The target is an anti-sigma factor antagonist from Propionispora. Its binding site is a largely helical surface, with nonpolar side chains bordered by charged ones.

Target sequence: MNSESGVLLLDRQIEVQQERILVELKGCMYEDHAALLGQELSNYVSRGYNTYIIDMSSLDYIDSSGIGVLMAINKLSQRSGGSVTLQGLKGTVRELFEITHLNKVFKLQQVSC

Starting binder, a helical minibinder of 81 residues: SLREVRRVLESAEREFRKALALAPEELEDAVEILDDNAEEIKEEYARYGQGNERAFRRAMEGIRVLRDTLRVYYKKFKALQ

This is the structural model for those sequences.
Amino acid sequence: MNSESGVLLLDRQIEVQQERILVELKGCMYEDHAALLGQELSNYVSRGYNTYIIDMSSLDYIDSSGIGVLMAINKLSQRSGGSVTLQGLKGTVRELFEITHLNKVFKLQQVSC
Amino acid sequence: SLREVRRVLESAEREFRKALALAPEELEDAVEILDDNAEEIKEEYARYGQGNERAFRRAMEGIRVLRDTLRVYYKKFKALQ
Repeated sequence: MNSESGVLLLDRQIEVQQERILVELKGCMYEDHAALLGQELSNYVSRGYNTYIIDMSSLDYIDSSGIGVLMAINKLSQRSGGSVTLQGLKGTVRELFEITHLNKVFKLQQVSC
Repeated sequence: SLREVRRVLESAEREFRKALALAPEELEDAVEILDDNAEEIKEEYARYGQGNERAFRRAMEGIRVLRDTLRVYYKKFKALQ
């Protein structure tokens, strides 16, 4: 059940570009949001998509539930010869990945022009 | 002392990455190691934490995140089987 307007919302968009799945995350990701994203992405995995780009440049917060889901998708992707790439880590989320060295678990892509 | 905290964090990250390759039934062993790492940080804080509270708090957060992430990963990976 989504929260009512204006409170700790996650806005997620998923696009298929050729054989890649592009995911945009905006706002804050908590357990309920992570579970829904996990179901959505696992459906793409079962349909044979193995390459995922997660744009986190507008993501202000993520907890262990969200990270755990991304790792599960990353593991399934790697079994099929693909991977999950994260881009746009910022602020507190970036600090969390640096402290935990989670940036070594995922492929990272610097988003710059 | 902060050097020791950093070493424990790096050890925890290494154990976390190794655990991702383990069979599900072996995952609790990795969680126990991370819990031991957390206890080691708590002991360092008790001895040397005055004036360094932010660094110790960040280290504890890091280990807690790794441990909790491992449990979520295990649960989600099992559910996807």

At the start, the binder's helix 3 lies across target residues including I67, M71, L76, L96, I99 and T100, and its R58 forms a salt bridge with the target's E95. Helix 1 adds E13, F16 and L20, which meet the target around M71, H101, L102 and V105.

All structures and effects described here come from computational prediction, not measurement. Each mutant is compared with the baseline, the best design up to that point, and mutated positions always belong to the binder.

## Position 10

E10, in helix 1, makes no lasting contact with the target. Is predicted binding lost with E to D at position 10?

No, it is preserved, and the baseline stands. D10 just grazes the target's H101, while the binder's R58 loses contact with the target's I99. Shortening a peripheral side chain while keeping its charge seems to matter little.

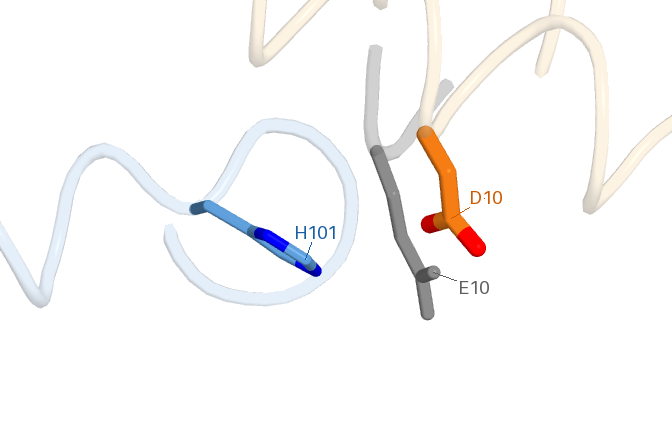
E to D at position 10 beside the target's H101, with the old side chain in gray, the new one in orange and target residues in blue. Each close-up shows one of several predicted models, with close polar atoms joined by dashes; the discussion ignores those that don't recur across predictions.

## Position 29

D29, in helix 2, has no stable partner on the target. Is E to D's reverse, D to E at position 29, predicted to harm or help the complex?

Neither; it is roughly neutral and is not kept. E29 finds no partner either, so in this pose the extra reach apparently offers nothing.

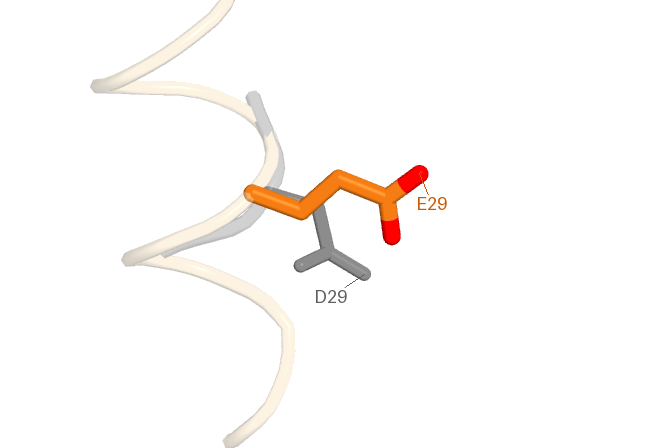
D to E at position 29, with no target residue near enough to show.

## Position 61

E61, in helix 3, brushes the target's L96. Can the mutant with E to K at position 61 out-bind the baseline in the prediction?

Yes, it can, and it becomes the baseline. K61 also only brushes L96, so the contacts do not explain the gain. One possibility is that removing a negative charge suits a region that includes the target's acidic E95.

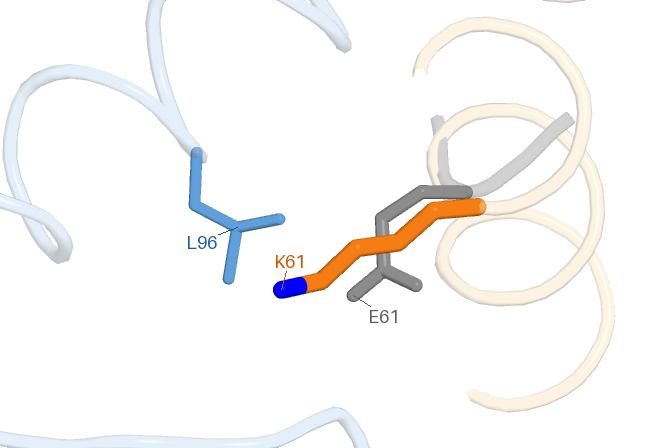
E to K at position 61, with the target's L96.

## Position 35

D35, in helix 2, makes no consistent contact with the target. By the computed estimate, does D to L at position 35 strengthen, weaken or preserve binding?

It strengthens it greatly, and the mutation is carried forward. L35 does not engage the target either, but the interface rearranges. In helix 2, D29 gains a salt bridge to the target's K75, L34 settles against M71, and N37 hydrogen-bonds to the backbone of T100. In helix 1, E13 lets go of the target's H101 and F16 leaves M71.

Leucine favors a helix more than aspartate does and is easier to bury. It may therefore act indirectly, encouraging an arrangement in which helix 2 faces the target.

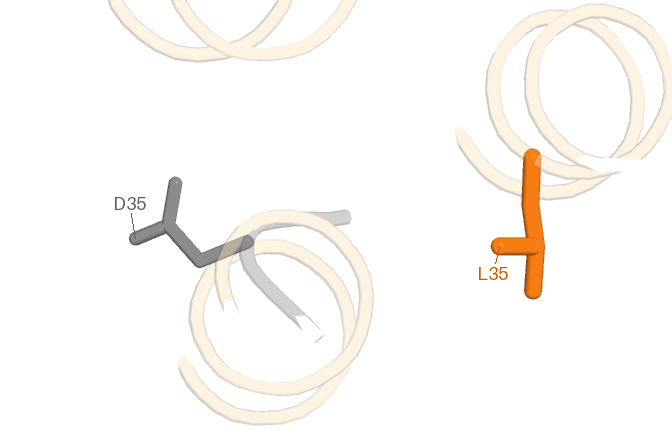
D to L at position 35, with the old binder overlaid on the new pose and no target residue near enough to show.

## Position 61 again

In the current baseline, K61 rests against the target's I99. Is it fair to say that K to Q at position 61 outperforms the baseline in predicted binding?

No; the two are on par, and K61 stays. Q61 keeps the contact with I99, and the binder's R54 gains a salt bridge to the target's E95. Since a neutral side chain does as well, the earlier gain may owe more to removing glutamate than to adding a positive charge.

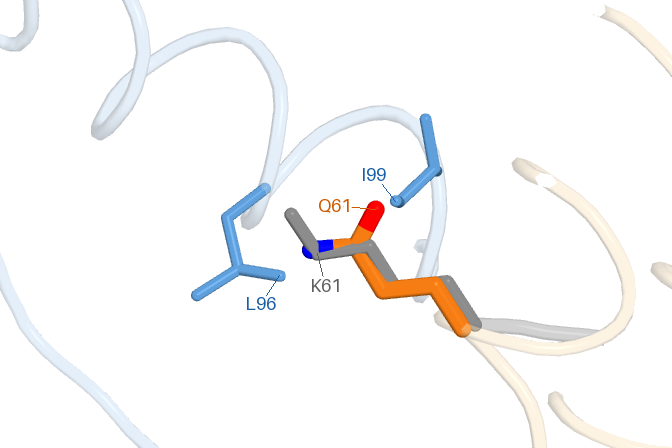
K to Q at position 61, with the target's L96 and I99.

## Position 73

Y73, in helix 3, lies against the target's M71, A72 and K75. Does modelled binding decline with Y to F at position 73?

No, it improves, and F73 joins the baseline. The ring keeps the same neighbors. The binder's E26 now meets the target's R79 in a salt bridge and makes a backbone hydrogen bond with K75. Meanwhile, E40 loses its hydrogen bond to the target's H101, and I41 and K61 come away from T100 and I99, respectively.

The mutation removes only a hydroxyl, a group that is costly to bury without a partner. A plain ring probably fits this mostly nonpolar patch better and may let helix 2 settle nearby.

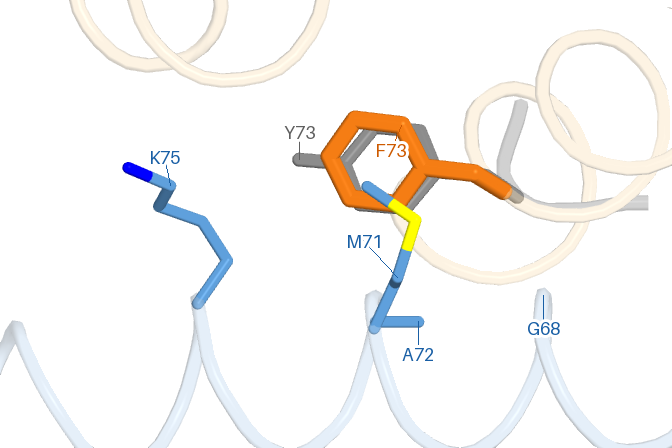
Y to F at position 73, with the target's G68, M71, A72 and K75.

## Position 17

R17, in helix 1, has no regular contact with the target. Is E in its place, R to E at position 17, expected to be harmful or helpful?

It comes out roughly neutral, leaving the baseline as it is. E17 also stays clear of the target, which likely explains why even a charge reversal is tolerated.

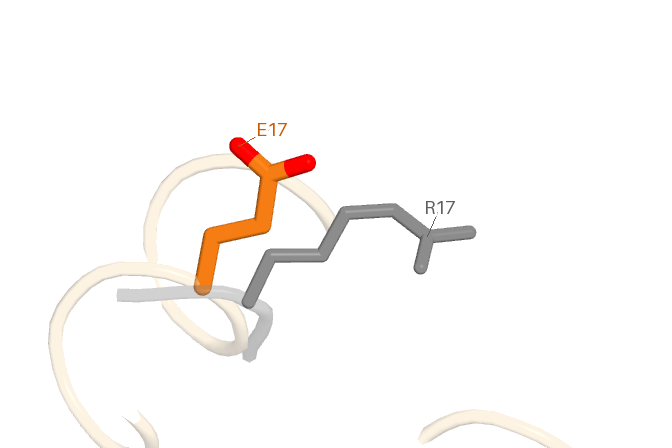
R to E at position 17, with no target residue close enough to appear.

## Position 58

R58, in helix 3, forms a salt bridge with the target's E95 and leans on I99. Can R to Y at position 58 beat the baseline in computed binding?

No, it ties, and R58 stays. Y58 hydrogen-bonds to E95 and still covers I99, which the binder's K61 now touches too. Tyrosine, like arginine, offers a nonpolar surface with a polar tip, and that combination may matter more here than charge.

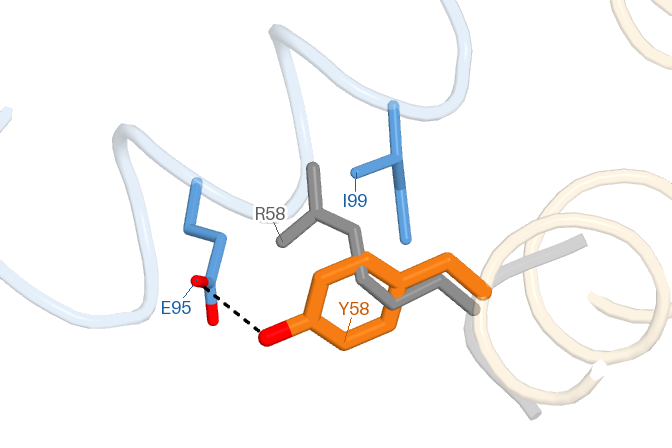
R to Y at position 58, with the target's E95 and I99.

## Position 62

G62, in helix 3, lightly touches the target's I99 and T100. What is the best estimate for G to D at position 62: stronger, weaker or unchanged binding?

Much weaker, by this estimate, so glycine stays. The mutant yields no reliable pose from which to read contacts. Glycine probably lets the helix approach the target closely, whereas aspartate would push bulk and charge into a tight, largely nonpolar space.

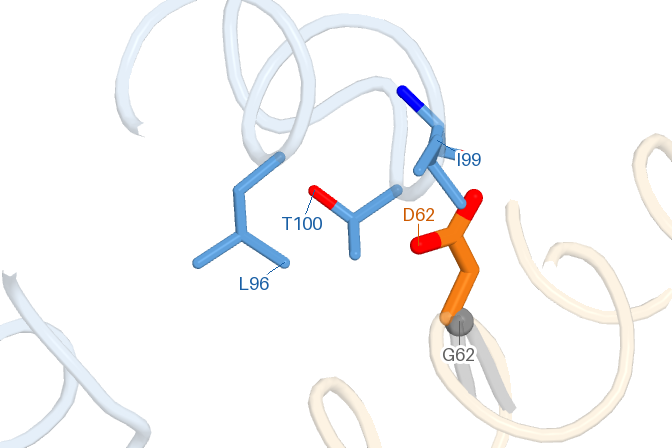
G to D at position 62, with the mutant overlaid on the earlier pose beside the target's L96, I99 and T100.

## Position 44

E44, in helix 2, hydrogen-bonds to the target's H101. Is the mutant with E to D at position 44 predicted to outperform the baseline?

No, it underperforms by a wide margin and is set aside. Its placement on the target is too uncertain to interpret. Aspartate keeps the charge but is shorter and less suited to a helix, so it may fail to reach H101 or may unsettle helix 2.

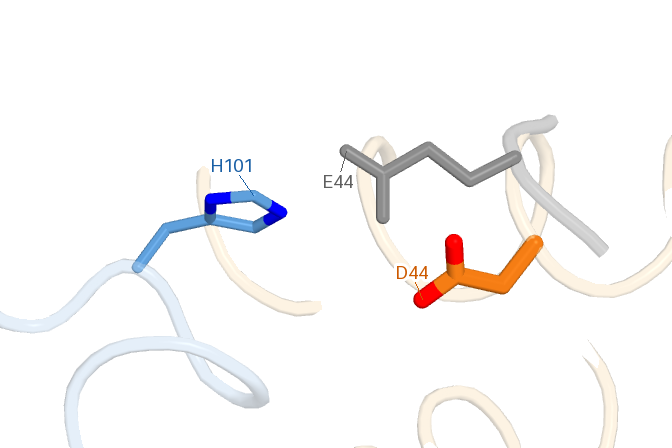
E to D at position 44, with the mutant overlaid on the earlier pose beside the target's H101.

## Position 68

D68, in helix 3, skims the target's S64. Is predicted binding lost with D to Y at position 68?

No, it holds level, and the baseline is unchanged. Y68 likewise only skims S64. This position seems to sit at the rim, where a large ring has room but little to grip.

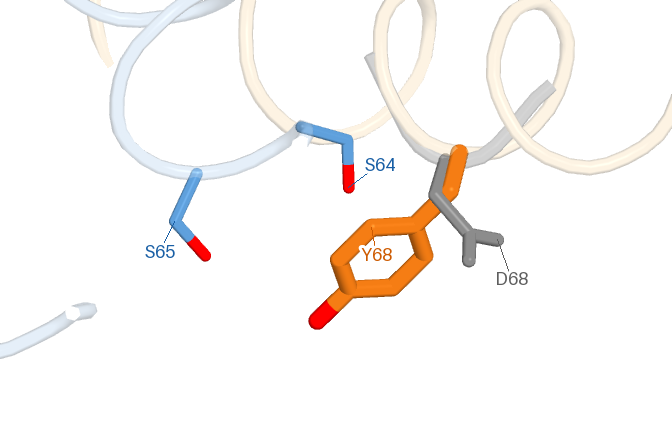
D to Y at position 68, with the target's S64 and S65.

## Position 29 again

In the current baseline, D29 forms a salt bridge with the target's K75. Does D to S at position 29 harm or help the modelled complex?

It harms it, and D29 stays. S29 makes only glancing contact with the target's K104. The binder's E26 abandons R79 and trades its backbone bond with K75 for a salt bridge, while L22 gains a backbone hydrogen bond with K75 and L27 meets M71.

With D29 holding K75, E26 appears free to serve R79. The earlier neutral result with glutamate kept the charge and came before this bridge formed.

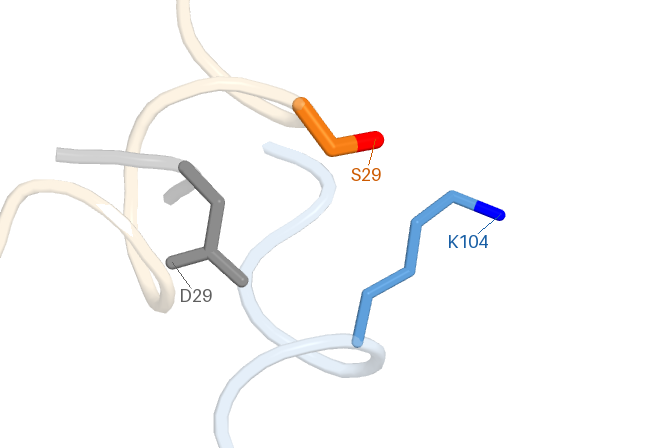
D to S at position 29 near the target's K104, with the old binder overlaid on the new pose.

## Another residue at position 29

The baseline again has D29 paired with the target's K75. Can D to P at position 29 give a mutant predicted to out-bind it?

No, it falls short and is dropped. P29 has no lasting target contact, and the binder's L22, E26 and L27 rearrange just as they do with serine. Proline can strain a helix, but the shared pattern points to the missing acid as the likelier cause.

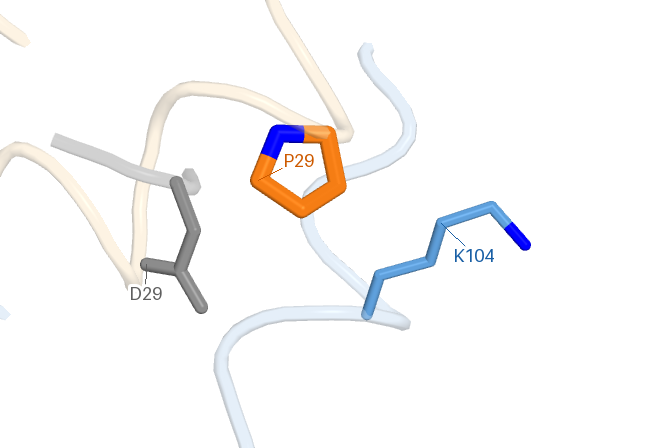
D to P at position 29 near the target's K104, with the old binder overlaid on the new pose.

## Position 26

E26, in helix 2, lies against the target's R79, forms a salt bridge with it, and makes a backbone hydrogen bond with K75. Is E to K at position 26 estimated to strengthen, weaken or preserve binding?

It weakens it sharply, so E26 stays. K26 still touches R79, but now brings one positive charge close to another. The binder's L27 leaves K75, and L80 shifts from the target's G38 and Q39 to L76. Losing the attraction probably hurts, and repulsion may add to the cost.

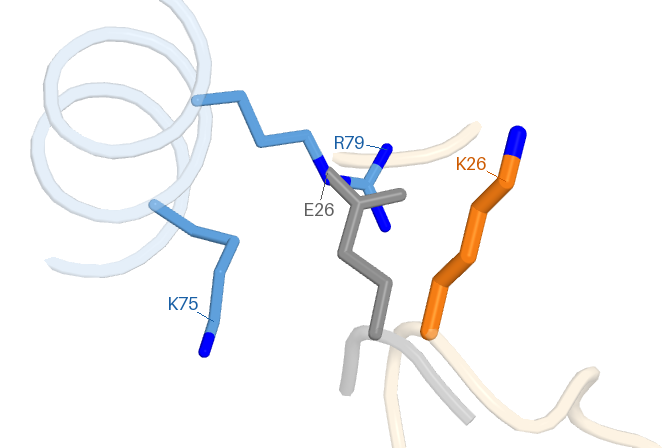
E to K at position 26, with the target's K75 and R79.

## Position 37

N37, in helix 2, hydrogen-bonds to the backbone of the target's T100 and H101 and also rests against H101. Would it be accurate to expect N to L at position 37 to outperform the baseline?

No; predicted binding is far poorer, and N37 stays. No trustworthy pose emerges. Leucine is similar in size but its side chain cannot hydrogen-bond, so it would probably cover the target's backbone groups without satisfying them.

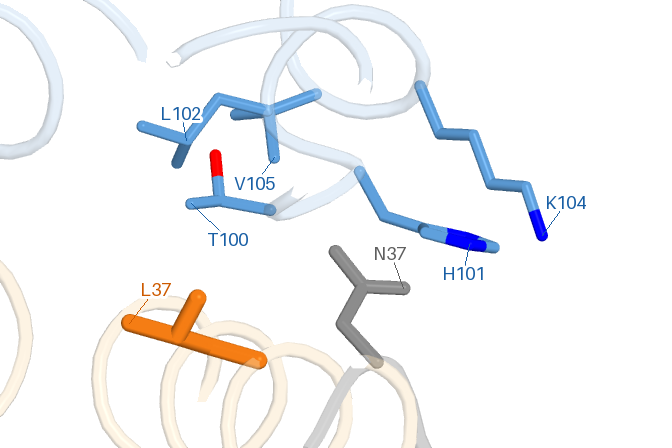
N to L at position 37, with the target's T100, H101, L102, K104 and V105.

## Position 60

M60, in helix 3, makes no persistent contact with the target. Does computed binding suffer with M to I at position 60?

No, it is preserved, and the baseline stands. I60 does not engage the target either, and one nonpolar side chain apparently substitutes well enough for the other.

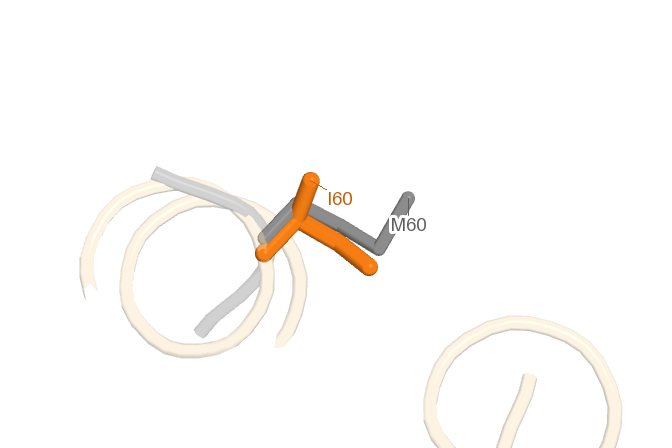
M to I at position 60, with no target residue near enough to show.

## Position 26 again

The baseline's E26 has its salt bridge with the target's R79 and its backbone bond with K75. Is E to I at position 26 harmful or helpful in the prediction?

It is very harmful and is not kept. I26 touches R79 but makes neither polar link. The binder's L27, I33 and L80 lose the target's K75, K104 and Q39, respectively. New contacts from E40 to H101, I41 to T100 and K61 to I99 do not compensate.

Isoleucine carries no charge, so repulsion alone cannot explain the losses at this position. The acid itself seems to be needed.

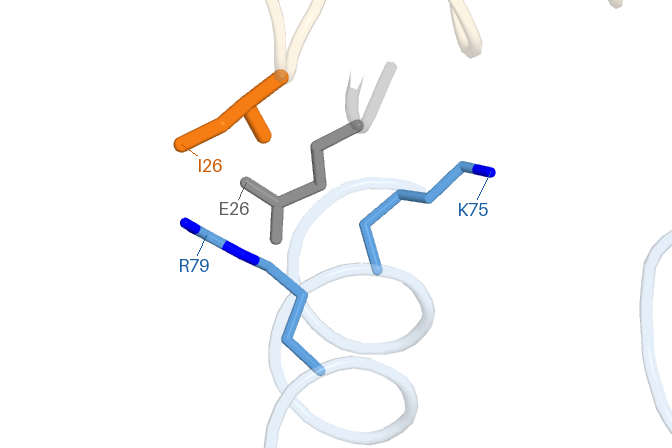
E to I at position 26, with the target's K75 and R79.

## Position 66

L66, in helix 3, nestles against the target's T100 and L102. Can the mutant with L to Q at position 66 surpass the baseline in modelled binding?

No, it falls short, and L66 stays. Q66 hydrogen-bonds to the backbone of T100 but gives up leucine's nonpolar contacts. The binder's I41 gains contact with T100, while R58 loses its bridge to E95, V65 leaves L96, and E26 lies less closely against R79. The new hydrogen bond apparently does not repay the lost hydrophobic fit.

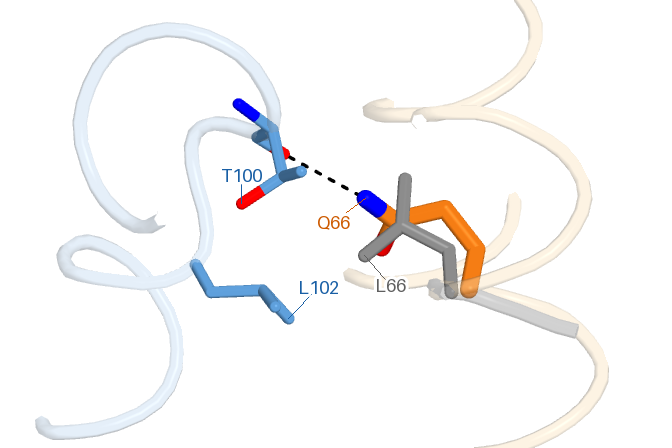
L to Q at position 66, with the target's T100 and L102.

## Position 76

K76, in helix 3, lies against the target's V69. By the computed estimate, does K to V at position 76 strengthen, weaken or preserve binding?

It preserves it, and the baseline keeps K76. V76 touches both V69 and A72. The binder's L80 gains the target's L76 but loses Q39, and E26 loosens against R79. Lysine probably contributes through its hydrocarbon stem here, a role valine can also fill.

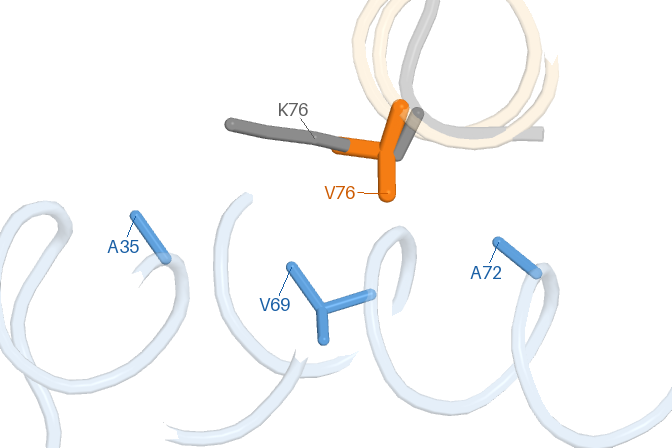
K to V at position 76, with the target's A35, V69 and A72.

## The resulting design

The best design carries E to K at position 61, D to L at position 35 and Y to F at position 73. It is predicted to bind far better than the starting design, with a confidently modelled interface formed mainly by helices 2 and 3.

Final sequence: SLREVRRVLESAEREFRKALALAPEELEDAVEILLDNAEEIKEEYARYGQGNERAFRRAMKGIRVLRDTLRVFYKKFKALQ

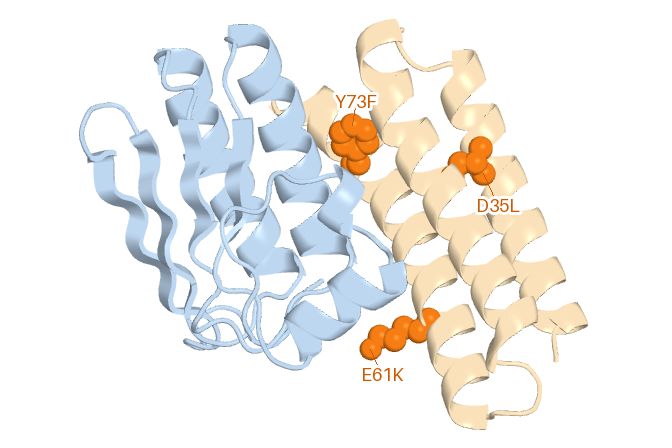
The whole final complex, with the target in pale blue, the binder in pale orange and the side chains that differ from the start as orange spheres.

## What this target wants

Along helix 3, the predictions favor nonpolar side chains over the target's nonpolar surface: leucine at 66 against T100 and L102, and phenylalanine over tyrosine at 73 against M71 and A72. The binder's V65, T69, V72, F77 and L80 extend this face, though they are untested. Glycine at 62 appears to leave needed room. Position 58 accepts arginine or tyrosine, 76 accepts lysine or valine, and 61 does better with lysine than glutamate, with glutamine matching lysine.

Along helix 2, the predictions favor specific polar partners: acids at 26 and 29 for the target's R79 and K75, asparagine at 37 for the backbone of T100 and H101, and the full reach of glutamate at 44 for H101. Leucine at 35 brings the largest predicted gain without touching the target, apparently by changing how helix 2 is presented.

The changes to avoid, by these predictions, are removing the acids at 26 and 29, shortening E44, making position 37 nonpolar or 66 polar, and putting aspartate at 62. The substitutions tried at the peripheral or noncontacting positions 10, 17, 60 and 68 make little predicted difference.